Mutating a minibinder against an HPt domain

A tyrosine marks one end of the binding site on the HPt domain-containing protein of Candidatus Melainabacteria bacterium. From it, a helical strip of small and aliphatic residues, edged with acids, leads toward neighbouring helices bearing histidines and an arginine. The binder is an 80-residue helical miniprotein. Every structure and binding outcome here is a computational prediction, untested by experiment.

Target sequence: MPMPDDDANNPEYDEALEEVLKTLRADYLNELPDRLAEMNGHVEKAMSNKENPVEWLKEAHTIAHRLAGTAGSYGFAGLSRAAAELDQYLKKLLKTDEDAGPVANRLNWQTLAELVEGMNKAVPSQQTEL

Starting binder: SEIEELLEEVEEVADEIEELLKEAEDASPSKVRKLRALKERLVRLIRSSGSPSEREARRALRALRRARRIAESWVRALNP

The starting binder meets the site mainly through its second and third helices. Each design is made from the running best and compared with it. Mutations are always in the binder, and target residues are identified as such.

1. A60F/R66F alters the third helix, where A60 lies against target Y13 and R66 against target L17. The pair is predicted to impair binding severely and is discarded. No reliable complex emerges. A ring may not fit in the alanine's space, but neither mutation is isolated.

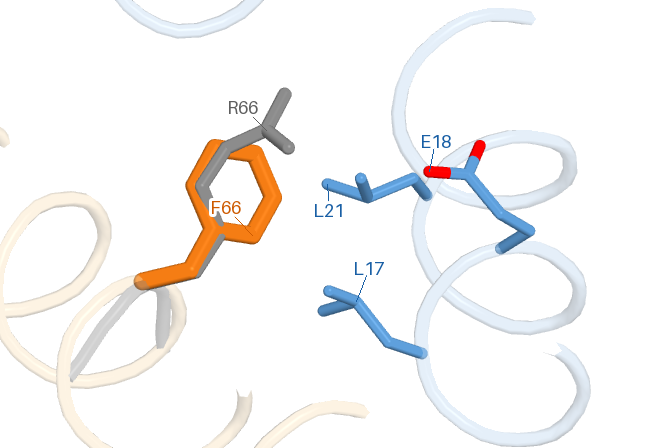
R66F overlaid on the earlier pose near target L17, E18 and L21, with the old side chain gray, the new one orange and target residues blue. Throughout, dashed lines are the polar contacts of just the one model drawn; some don't hold up in repeat predictions, and the text doesn't count them.

2. L45Y/R55I replaces a leucine touching target E12 and Y13 and an arginine touching target A8. Predicted binding is greatly impaired, so the starting binder stays. The model cannot place this variant with confidence; crowding beside target Y13 and loss of a positive charge near an acidic stretch are both plausible causes.

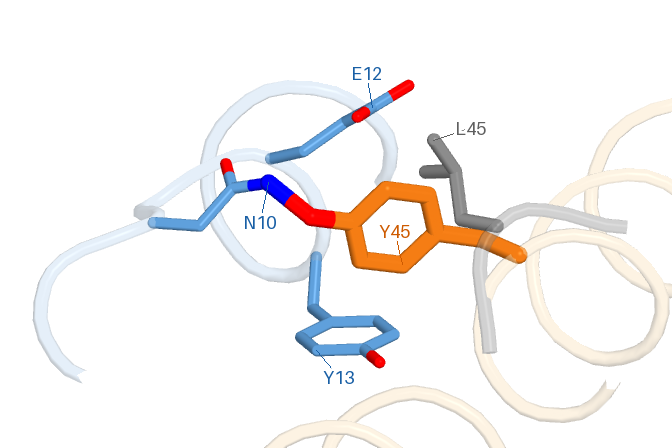
L45Y beside target N10, E12 and Y13.

3. S28F/K31P changes a loop serine with no stable target contact and a second-helix lysine resting on target L24. This is predicted to improve binding and becomes the running best. F28 lies against target R66, P31 only grazes target L24 and Y74, and binder R76 gains a backbone hydrogen bond to target H65. Aromatic rings pair well with arginine, which may explain the gain, although proline could also help by stiffening the start of the helix.

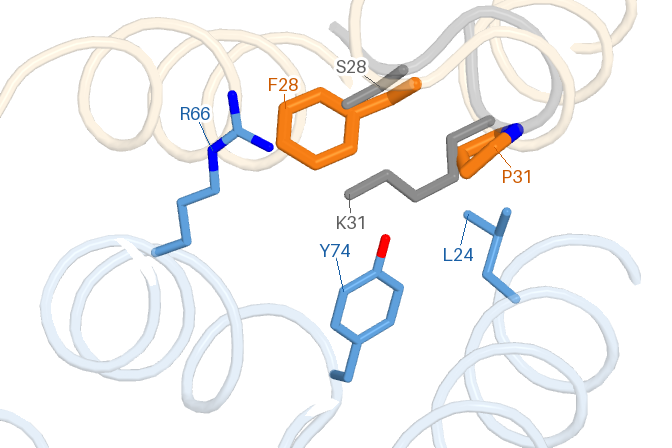
S28F and K31P with target L24, R66 and Y74.

4. In L45V/P80M, the leucine contacts target E12 and Y13, with a backbone hydrogen bond to the latter, and the terminal proline touches target H65. Predicted binding is essentially unchanged, and the pair is not kept. V45 retains only packing with target Y13, while M80 spreads across target H61, T62 and H65. Binder R55 loses a salt bridge to target D6, and R76 its hydrogen bond, so gains and losses may cancel.

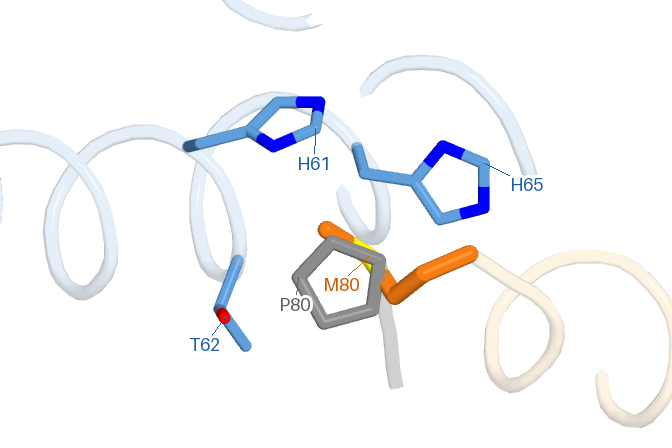
P80M with target H61, T62 and H65.

5. A63F/W74I mutates two third-helix residues: A63 touches target Y13, while W74 covers target L24 and hydrogen-bonds to target Y74. A large impairment of binding is predicted, and both are dropped. No dependable pose results. Phenylalanine may be too bulky at 63, and isoleucine cannot supply tryptophan's hydrogen bond.

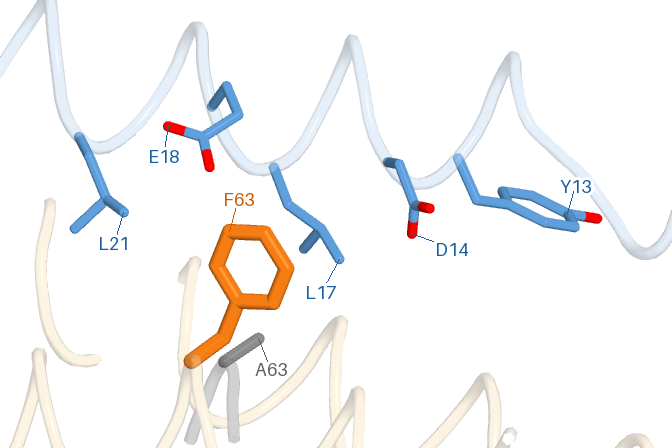
A63F among target Y13, D14, L17, E18 and L21.

6. A27G/K34L involves a first-helix alanine that brushes target R66 and a second-helix lysine that contacts target T23 and L24 and forms a salt bridge with target D27. The combination is predicted to improve binding and is carried forward. G27 remains marginal, L34 settles on target L24, and binder L78 reaches target R66, though I70 leaves target L21. The salt bridge appears dispensable, perhaps because leucine better suits this nonpolar patch; glycine's share is unknown.

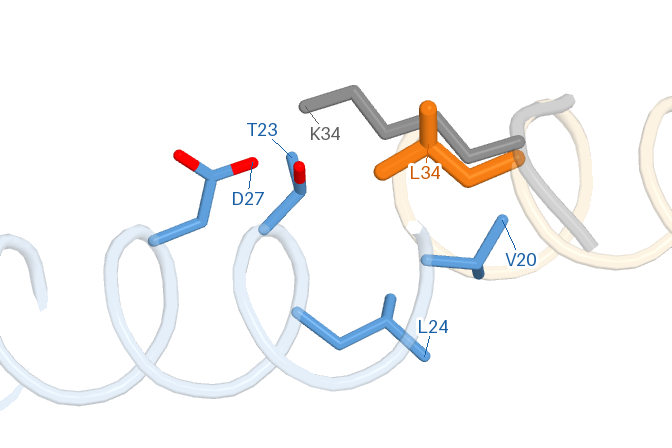
K34L near target V20, T23, L24 and D27.

7. L42I/P80E replaces a second-helix leucine against target Y13 and the proline against target H65. The model predicts sharply impaired binding, leaving design 6 the running best. I42 still meets target Y13, but E80 only skims target H65 and K91, and the nearby contacts of binder R76 and L78 disappear. Glutamate may cover the histidine poorly, or isoleucine's branching may shift the helix.

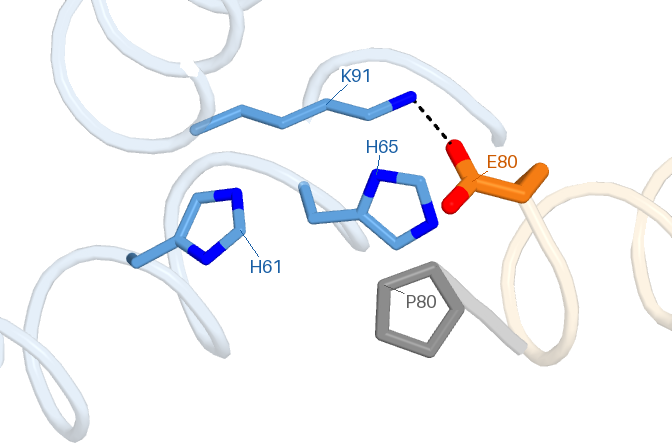
P80E near target H61, H65 and K91.

8. L42Q/R59F alters the same leucine and a third-helix arginine that touches target N10 and Y13 and pairs with target D14. It is predicted to impair binding heavily and is set aside. The binder's position becomes uncertain. Each mutation reverses a sensible match, putting a polar group by the tyrosine ring and a nonpolar ring by an acid.

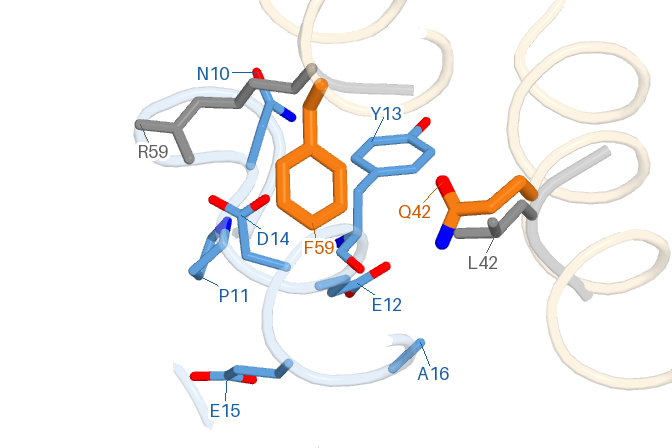
L42Q and R59F overlaid on the earlier pose along target N10 to A16.

9. R41Q/L42Q removes the leucine beside target Y13 and an arginine that rests on target A16 and forms a salt bridge with target E19. Binding is predicted to be much impaired, so neither is retained. Q41 loses the bridge and scarcely reaches target A16. Q42 still touches target Y13, but the hydrogen bonds from binder I46 and E56 to that tyrosine vanish, suggesting that its surroundings have loosened.

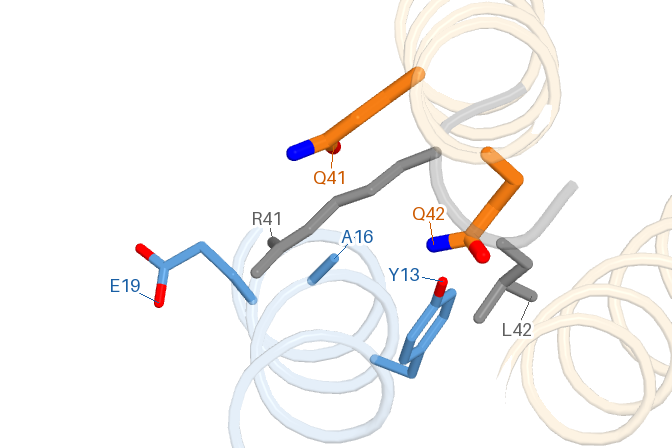
R41Q and L42Q with target Y13, A16 and E19.

10. L45M/P80V substitutes the leucine over target E12 and Y13 and the proline at target H65. Predicted binding hardly moves, and design 6 stands. M45 preserves the leucine's contacts and V80 touches target H61 and H65; binder I70 regains target L21 as L78 leaves target R66. Together with design 4, this suggests that both positions accept various nonaromatic hydrophobic residues.

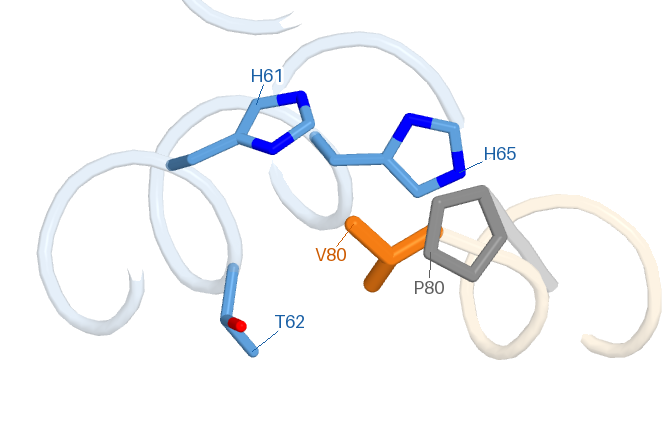
P80V with target H61, T62 and H65.

11. A63I/L78I changes third-helix residues touching target Y13 and target R66, respectively. The pair is predicted to impair binding greatly and is not adopted. I63 contacts target Y13 and L17, while I78 has no lasting partner. Binder I46 loses its hydrogen bond to target Y13, and E56 and R59 leave target N10. As may happen with phenylalanine, extra bulk at 63 could wedge the helices apart.

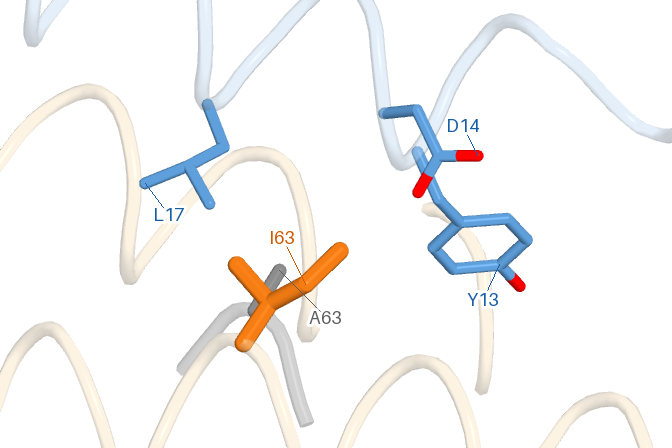
A63I beside target Y13, D14 and L17.

12. L45Y/E56L pairs mutation of the leucine at target E12 and Y13 with that of a third-helix glutamate, which touches target N10 and hydrogen-bonds to target Y13. The prediction is a steep impairment of binding, and the running best holds. Y45 contacts target M3 and Y13, L56 touches the tyrosine without bonding to it, and binder A77 and L78 leave target R66. The missing bond or the larger ring could be responsible.

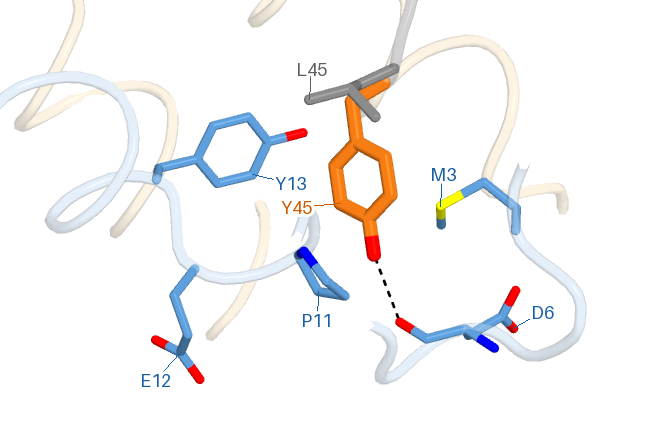
L45Y near target M3, E12 and Y13.

13. L38I/E56L replaces that glutamate and a second-helix leucine spanning target A16, L17 and V20. These mutations are predicted to impair binding drastically and are discarded. The complex cannot be modelled reliably. Isoleucine may fit the strip less well, but the loss of the glutamate, shared with design 12, could suffice.

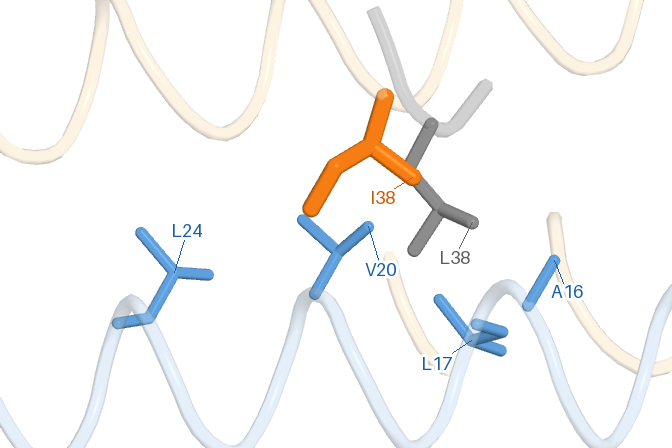
L38I facing target A16, L17, V20 and L24.

14. R41Y/L45F puts rings in place of the arginine at target A16 and E19 and the leucine at target E12 and Y13. Modelled binding is badly impaired, so design 6 remains. Y41 keeps target A16 but forfeits the salt bridge, and F45 keeps only target Y13. Binder I46 and E56 lose their hydrogen bonds to that tyrosine. Design 9 loses the same bonds, hinting that R41 helps hold this region in register.

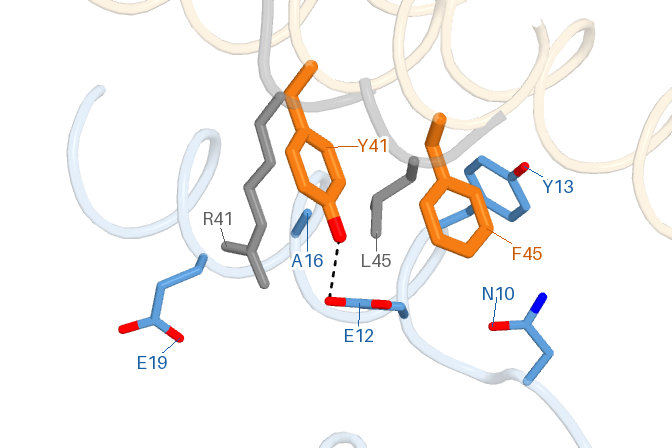
R41Y and L45F with target E12, Y13, A16 and E19.

15. W74Y/R76Y alters the end of the third helix, where W74 contacts target L24 and hydrogen-bonds to target Y74, and R76 makes a backbone hydrogen bond to target H65. It is predicted to improve binding and becomes the running best. Both bonds survive. Binder Y74 now lies on target T70, and Y76 on target H65 and G69, while binder L35 takes up target L24 and R55 pairs with target D7. Some peripheral contacts go, but a flat ring over a histidine and a glycine may outweigh them; the mutations are not tested separately.

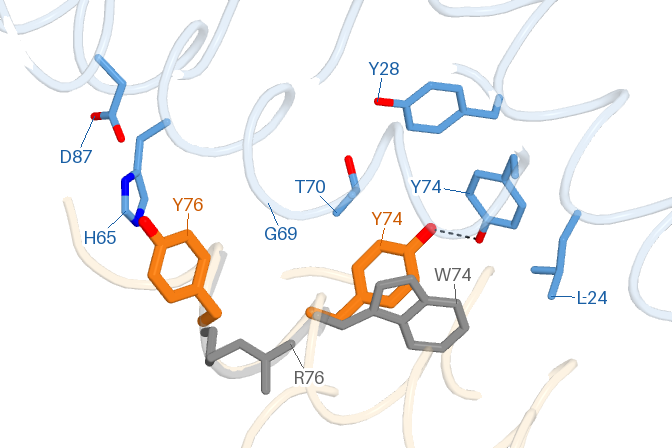
W74Y and R76Y among target L24, H65, G69, T70 and Y74.

16. R66F/A77H replaces an arginine that touches target L17 and hydrogen-bonds to the backbone of target S73, and an alanine against target R66. This is predicted to impair binding and is not kept. F66 contacts target L17 and L21 but cannot make the hydrogen bond, and H77 shifts to target G69. Binder L35, R59 and A63 lose packing on target L24, Y13 and L17, respectively, suggesting that the new rings displace the binder.

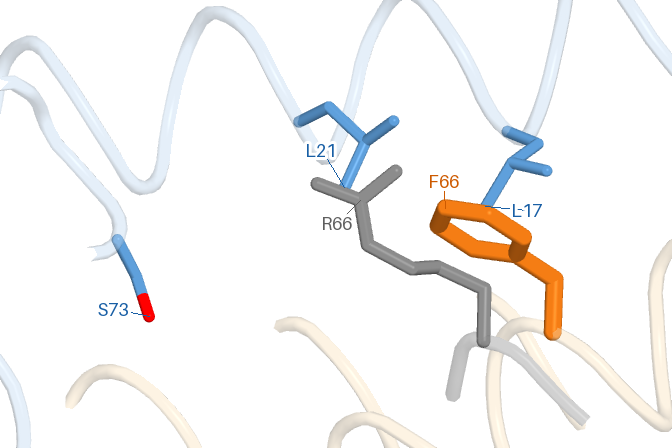
R66F with target L17, L21 and S73.

The best design overall is design 15, which carries A27G/S28F/K31P/K34L/W74Y/R76Y. Its interface is modelled with confidence, and its predicted binding is far better than that of the starting binder.

Final binder: SEIEELLEEVEEVADEIEELLKEAEDGFPSPVRLLRALKERLVRLIRSSGSPSEREARRALRALRRARRIAESYVYALNP

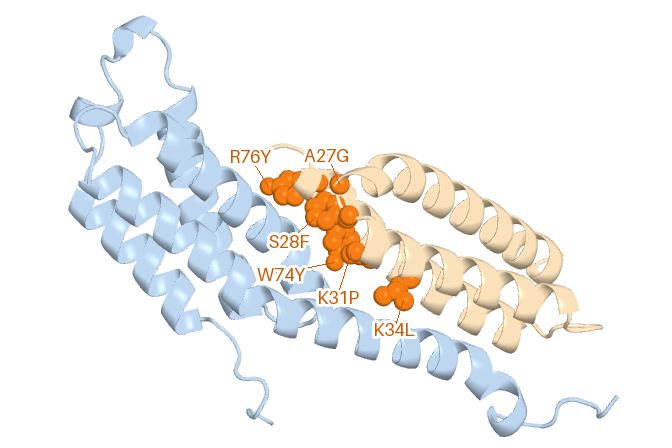
The final complex, with the target pale blue, the binder pale orange and side chains that differ from the start as orange spheres.

The predictions favor preserving the enclosure of target Y13: binder L42 and I46, a small A60, the hydrogen-bonding E56, and leucine, methionine or valine at 45. Along the same target helix, they favor leucines at binder 34 and 38, alanine at 63, and arginines at 41 and 59 facing target E19 and D14. At the other end, they favor aromatic binder residues at 28 against target R66 and at 76 over target H65 and G69, a hydrogen-bonding ring at 74, and a nonpolar residue at 80. Because mutations come in pairs, individual preferences remain inferences. On that basis, the changes to avoid are added bulk at 60 or 63, rings at 45 or 66, polar or branched replacements for L42, glutamate at 80, and removal of the charged side chains at 41, 56 and 59.